The target is the translocation protein TolB from Enterobacterales.

Target sequence: MKTHAEGESCTHEFWVPDGSALMYVSYMKGRQQRHICRFDPQSGSDEVLMEMPACSHLMSNHDGSLLVGDGSGTPVDVQDAQGYSIQNDPWLYVFDAKRRRQARLAAHNSSWRVLDGDRQVTHPHPSFTPDDRQVLFTSDVEGKPALYLAELPEQLFD

Starting binder: RVFKIEFSDDDEDLMYQLQRMQQDYHEYFKSKDPGDKSPAGLKANKRLRAFLAKVLERGHNLRERD

Computed backbone of the complex, before any changes:
Amino acid sequence: MKTHAEGESCTHEFWVPDGSALMYVSYMKGRQQRHICRFDPQSGSDEVLMEMPACSHLMSNHDGSLLVGDGSGTPVDVQDAQGYSIQNDPWLYVFDAKRRRQARLAAHNSSWRVLDGDRQVTHPHPSFTPDDRQVLFTSDVEGKPALYLAELPEQLFD
Amino acid sequence: RVFKIEFSDDDEDLMYQLQRMQQDYHEYFKSKDPGDKSPAGLKANKRLRAFLAKVLERGHNLRERD
């Protein structure tokens, strides 16, 4: 069972599709810095894998070797306690948590606007396709929410 | 490269159904307890990935954006 540190928030939990562990995002309340974390319920192991940008959503490929997250398109400048802006990030990011690498995959350019009371319909919510070769996401960049696929390049990281 | 997925009129709400599944899955956290609902969370993830496969099979006329 995971024990939370005082002031710690954990969010965006998901099972790695192969069932090996839960992964999630953690941050200290009031801080923008996010961390990718892994919890193995069989062993009880719970570890921070790497720092990451303030992505809103997170998901992994089949075995958890790669992750994808979406930068927030929030239209209002919001700063953390250290004065860093946390908005207007149009990028999808990919992560290799074992080697602690990240890269920008593609721009989602979604507006994050609320449509008919629905706050989520413009959020990209990136996911790997079942073959792990592409990332599916939502964007309203062309005027209304639609689904897009971004290809993973052969050389994802430098 | 980024490609837009297009759907026939009969399939237009598949995007919203996928987002709904992602949102519902997004709220799952407390299944880290031993003997808890951890198998249910994994089953939900498998359903999400199976639905993604359905969306890709039903989508067509992929068009390069930009």
């Amino acid at each position: 069972m995971k024990t939370h540190a005082e002031g710690e928030s954990c969010t965006h939990e998901f099972w790695v599709p192969d069932g090996s562990a839960l992964m999630y995002v953690s941050y200290m309340k009031g801080r923008q810095q996010r961390h990718i974390c892994r919890f193995d319920p069989q062993s009880g192991s719970d570890e921070v894998l790497m720092e990451m940008p303030a992505c809103s959503h997170l998901m992994s490929n089949h075995d958890g070797s790669l992750l994808v997250g979406d930068g927030s398109g929030t239209p209002v400048d919001v700063q953390d306690a250290q004065g860093y802006s946390i908005q207007n990030d149009p990028w999808l990011y990919v992560f290799d948590a074992k080697r602690r690498r990240q890269a920008r995959l593609a721009a989602h350019n979604s507006s994050w606007r609320v449509l008919d009371g629905d706050r989520q319909v413009t959020h990209p919510h990136p996911s790997f396709t079942p073959d792990d070769r592409q990332v599916l996401f939502t964007s309203d960049v062309e005027g209304k929410p639609a689904l897009y696929l971004a290809e993973l390049p052969e050389q994802l990281f430098d | 490269r980024v490609f837009k997925i297009e759907f026939s009129d009969d399939d237009e709400d598949l995007m919203y159904q996928l987002q709904r599944m992602q949102q519902d899955y997004h709220e799952y956290f407390k299944s880290k307890d031993p003997g808890d609902k951890s198998p249910a969370g994994l089953k939900a993830n498998k359903r999400l990935r199976a639905f993604l496969a359905k969306v890709l099979e039903r989508g067509h006329n992929l068009r390069e954006r930009d």

All structures and binding outcomes described here come from computation, not from experiment.

## Step 1: R63Q

R63, on the binder's second strand, forms a salt bridge with target E142. With glutamine, predicted binding is about the same, so the starting sequence remains the working design. Q63 makes no lasting contact, but binder R65 picks up the bridge, which may compensate.

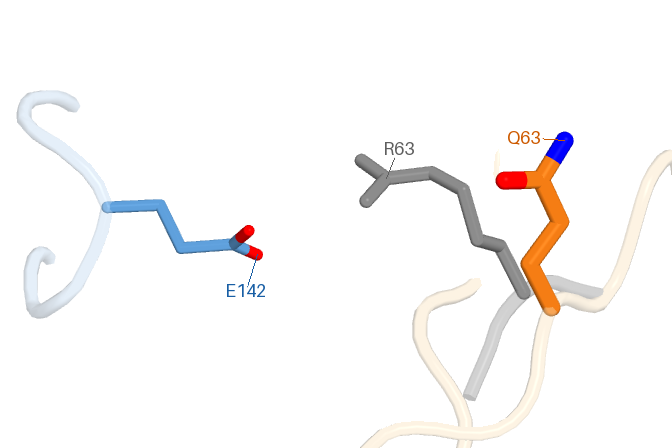
R63Q beside target E142, with the old side chain gray, the new one orange and the target's residues blue. Throughout, dashed lines are the polar contacts of just the one model drawn; the text goes by what most predictions agree on, which may be fewer bonds.

## Step 2: Q23E

In the binder's first helix, Q23 rests against target Q120. The glutamate variant is expected to be a comparable binder and is set aside. E23 keeps the contact and adds a hydrogen bond to Q120, apparently worth little.

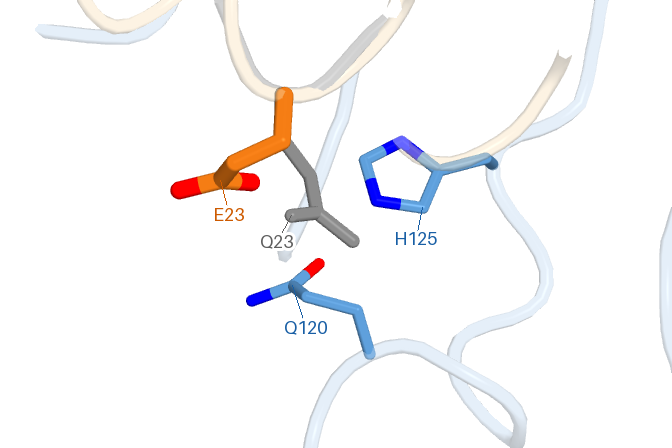
Q23E with target Q120 and H125.

## Step 3: L42T

L42, in the binder's second helix, lies against target W15 and G19. Threonine leaves expected binding unchanged, and leucine stays. The smaller side chain reaches only G19, suggesting that its packing against W15 is dispensable.

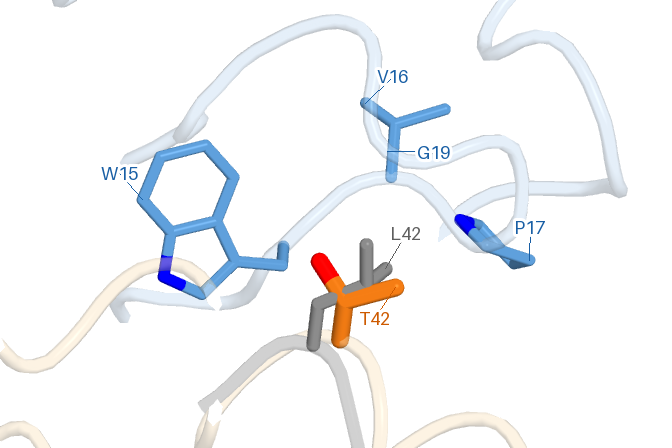
L42T with target W15, V16, P17 and G19.

## Step 4: N45H

Binder N45, also in the second helix, hydrogen-bonds to the backbone of target W15. The histidine variant is expected to be a stronger binder and becomes the working design. H45 preserves that bond while its ring settles against target F14, P17 and M59. The gain probably comes from covering nonpolar surface without giving up the polar contact.

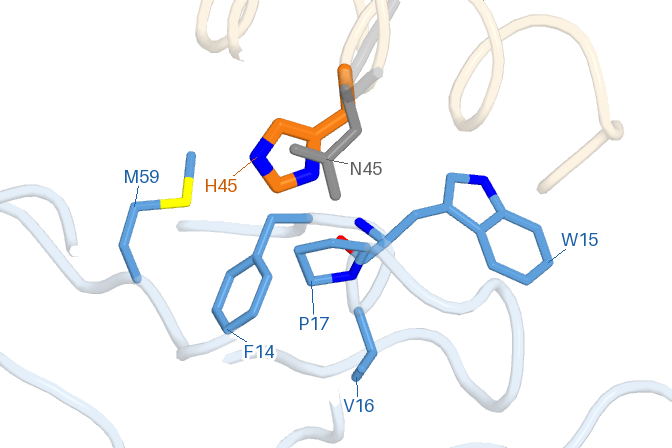
N45H with target F14, W15, P17 and M59.

## Step 5: L52E

Further along that helix, binder L52 touches target P130 and L136. Glutamate is predicted to make little difference and is not kept. E52 trades the packing for a hydrogen bond to target S127, while binder Q22 loses its own bond there. The contacts do not explain why the lost packing costs so little.

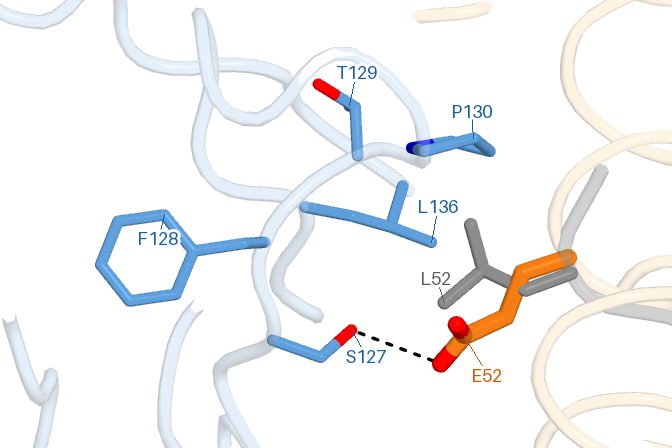
L52E with target S127, P130 and L136.

## Step 6: F29Y

F29, in the binder's first helix, nestles against target E13, F14 and L22. With tyrosine, the design is expected to be a weaker binder, so phenylalanine stays. Y29 has no stable contact with the target. Its added hydroxyl may be hard to accommodate on this partly nonpolar patch.

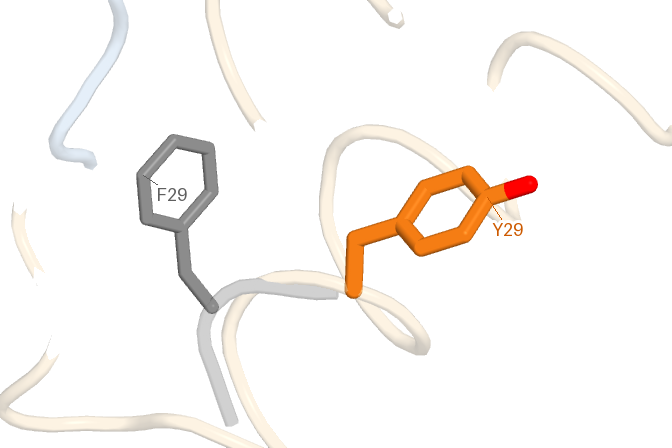
F29Y, with the old binder overlaid on the new pose.

## Step 7: Q23K

This mutation puts a positive charge at binder Q23, which touches target Q120. Predicted binding holds level, and glutamine is retained. K23 still leans on Q120. Since neutral, acidic and basic residues fare alike, charge seems unimportant here.

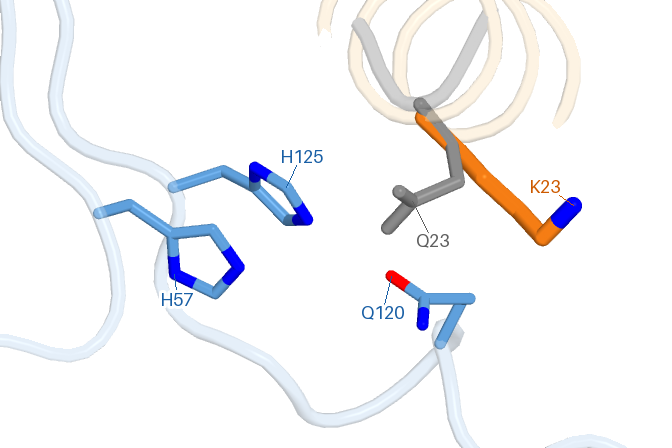
Q23K with target H57, Q120 and H125.

## Step 8: M15I

M15, in the binder's first helix, covers target P145, A146 and L147. The isoleucine variant is expected to bind about as well and is not adopted. I15 loses P145 but holds the others, and binder L18 now meets target L147. Another hydrophobic side chain can apparently do the job.

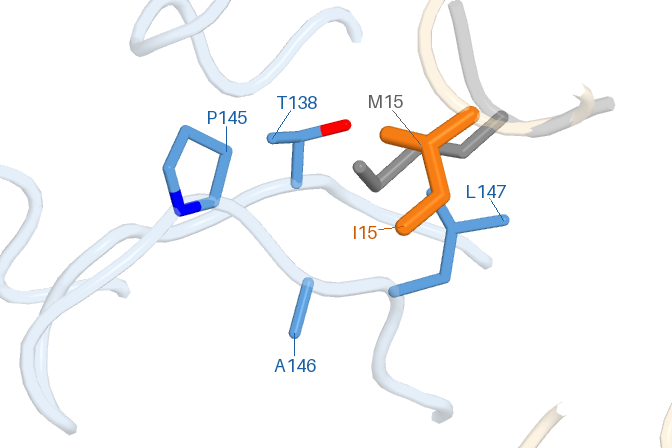
M15I with target P145, A146 and L147.

## Step 9: D36S

D36 sits in a binder loop without a regular partner on the target. Serine brings no predicted change, so aspartate remains. S36 only grazes target L22, probably too lightly to matter.

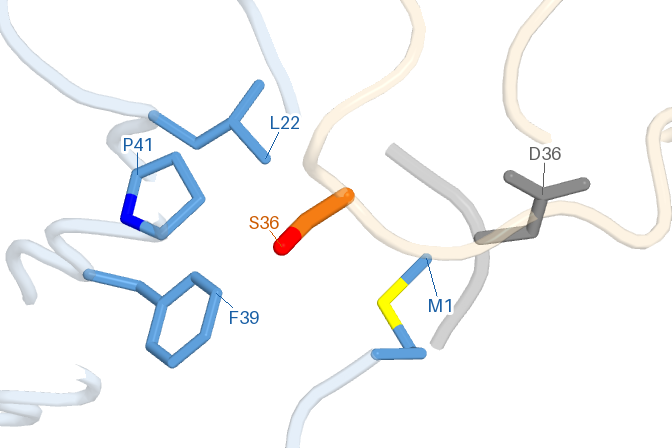
D36S near target L22, F39 and P41, with the old binder overlaid on the new pose.

## Step 10: M15E

Glutamate replaces binder M15 over target P145, A146 and L147. The result is expected to be a far weaker binder and is discarded. E15 touches L147 and hydrogen-bonds to its backbone, but loses P145 and A146. Given that isoleucine is tolerated, the likely cost is stripping water from a charged group on a nonpolar surface.

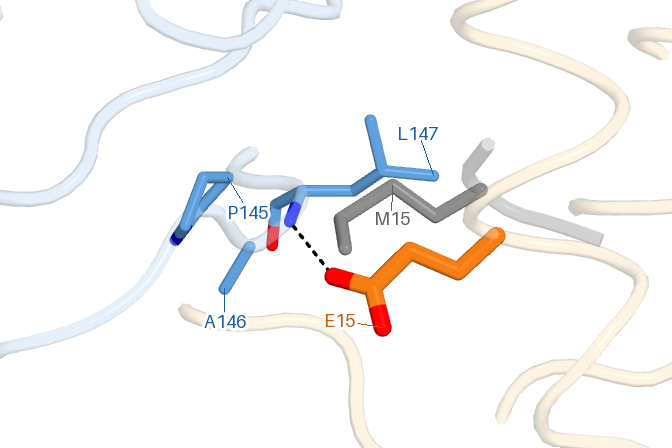
M15E with target P145, A146 and L147.

## Step 11: R1Y

The binder's N-terminal R1 holds target E151 through a backbone hydrogen bond and a salt bridge. A weaker binder is expected with tyrosine, and arginine stays. Y1 retains only the backbone bond, and binder L62, R63 and R65 also lose contacts. The missing charge pair, the looser C-terminal end, or both could be responsible.

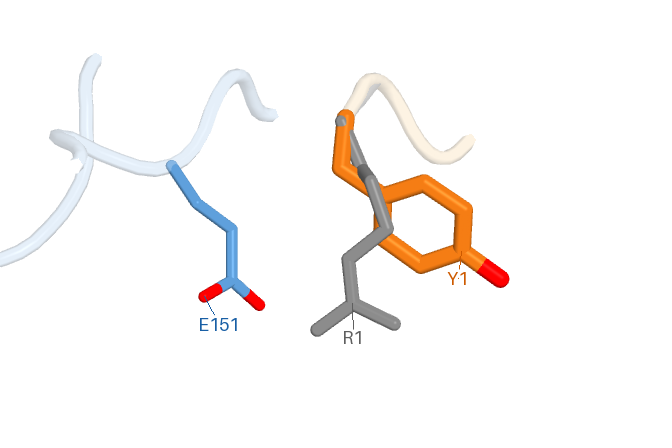
R1Y with target E151.

## Step 12: F29N

Asparagine replaces the binder's F29 ring, which lies against target E13, F14 and L22. This variant is expected to be a weaker binder and is dropped. N29 touches E13 and hydrogen-bonds to its backbone, but misses F14 and L22. Together with tyrosine, this suggests the site prefers a large, wholly nonpolar side chain.

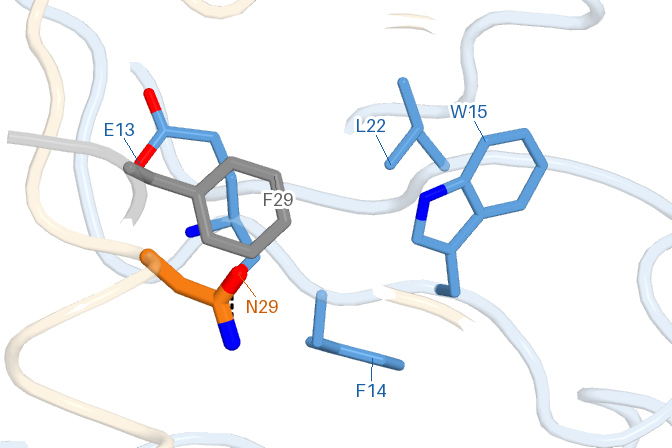
F29N with target E13, F14, W15 and L22.

## Step 13: L56P

L56, in the binder's second helix, contacts target T129 and L149. With proline, the design is expected to be a much weaker binder, so leucine is retained. P56 loses its hold, the binder shifts, and binder Y25 parts from target F14 and W15. Proline lacks a backbone NH and probably distorts the helix, spreading the damage across the interface.

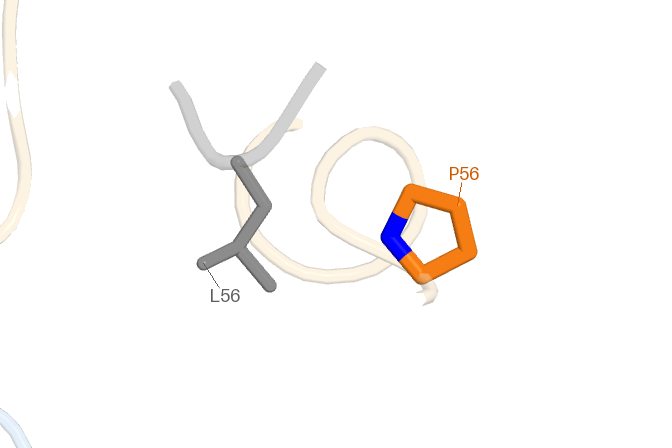
L56P, with the old binder overlaid on the new pose.

## Step 14: L62I

On the binder's second strand, L62 meets target L149. Expected binding is similar with isoleucine, which is not carried forward. I62 merely brushes L149, so this contact seems peripheral.

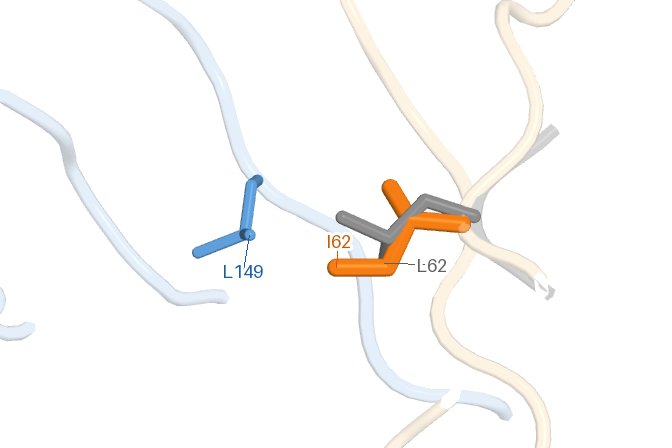
L62I with target L149.

## Step 15: Y25F

Y25, in the binder's first helix, sits against target F14 and M59 and hydrogen-bonds to the target's W15 backbone. Removing its hydroxyl is expected to give a weaker binder, and tyrosine stays. F25 preserves the packing but cannot make the bond. That bond likely matters, since new packing elsewhere does not make up the loss.

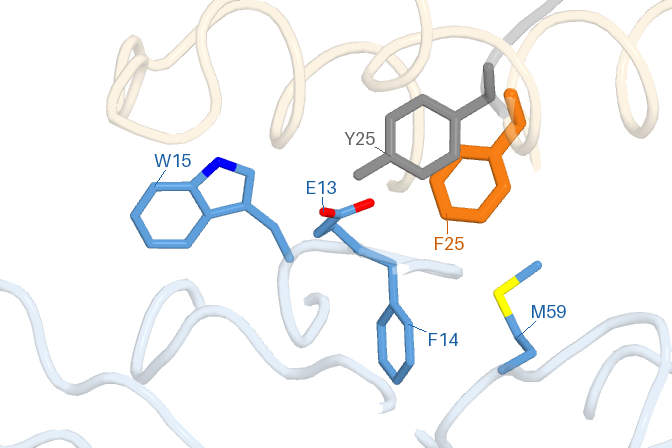
Y25F with target F14, W15 and M59.

## Step 16: R65V

R65, in the binder's C-terminal loop, lies along target V141, E142 and Y148. The valine variant is expected to be a stronger binder and becomes the working design, with H45 retained. V65 touches only Y148, so the contacts alone do not explain the gain. A compact nonpolar side chain may cost less to hold in place than a flexible, charged one.

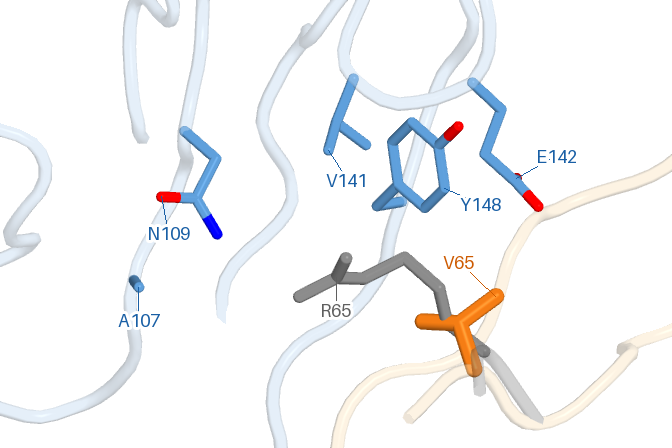
R65V with target V141, E142 and Y148.

## Step 17: K4E

K4, on the binder's first strand, rests on target Y148. Reversing its charge leaves predicted binding much the same, and lysine remains. E4 keeps Y148 and adds target A146, but sits near the target's acidic E142. Extra packing and repulsion may cancel.

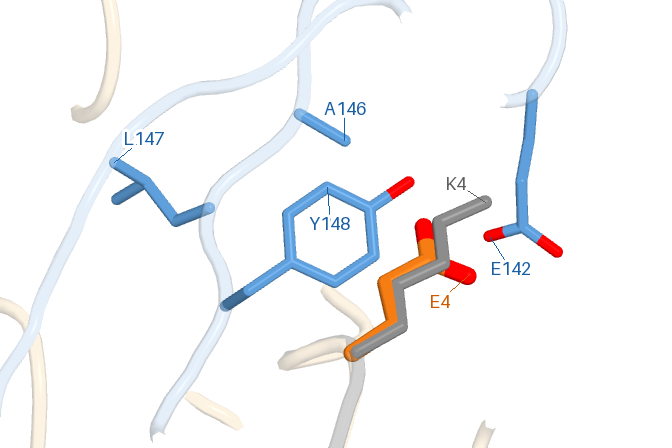
K4E with target E142, A146 and Y148.

## Step 18: F3Y

On the same strand, binder F3 pairs its backbone with target L149 and touches target E151. The tyrosine variant is expected to be an equivalent binder and is not kept. Y3 retains these contacts and adds a hydrogen bond to E151, which may offer little over bonding to water.

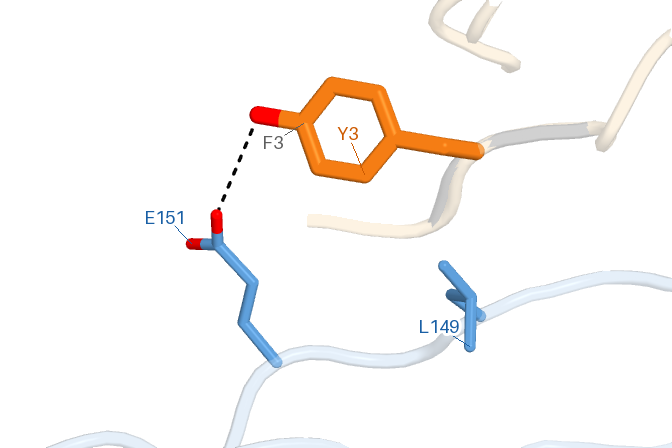
F3Y with target L149 and E151.

## The resulting design

The best design carries N45H and R65V and is expected to be a far stronger binder than the starting sequence, with a confidently predicted interface.

Final binder: RVFKIEFSDDDEDLMYQLQRMQQDYHEYFKSKDPGDKSPAGLKAHKRLRAFLAKVLERGHNLREVD

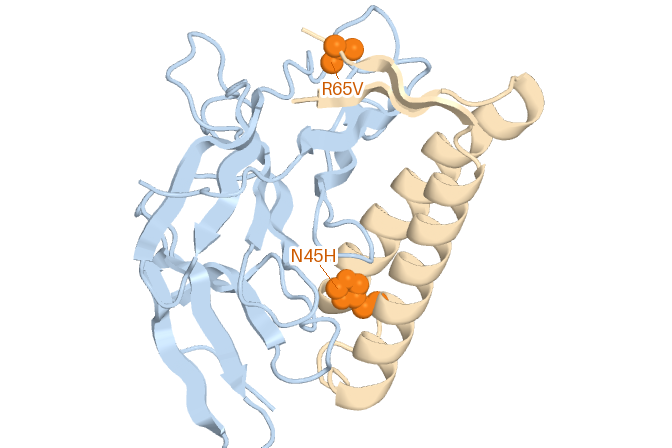
The final complex, with the target pale blue, the binder pale orange and the mutated side chains H45 and V65 as orange spheres.

## What TolB wants from a binder

The predictions favor rings around target F14, each with its own chemistry. Binder Y25 and H45 combine packing with hydrogen bonds to the target's W15 backbone, while binder position 29 does best with the nonpolar ring of phenylalanine.

They also favor a hydrophobic residue, methionine or isoleucine, at binder position 15 against target A146 and L147. Elsewhere in the binder, leucine suits position 56, arginine position 1 and valine position 65. In the model, binder residues 1, 3 and 5 pair their backbones with target E151, L149 and L147, and binder Q19 and Q22 supply further hydrogen bonds, though neither glutamine is tested by mutation.

Binder positions 3, 4, 23, 36, 42, 52, 62 and 63 tolerate the substitutions tried, and an extra hydrogen bond does not by itself ensure a predicted gain. The changes to avoid in the binder are a negative charge at 15, proline at 56, polar groups at 29, tyrosine at 1 and loss of the hydroxyl at 25.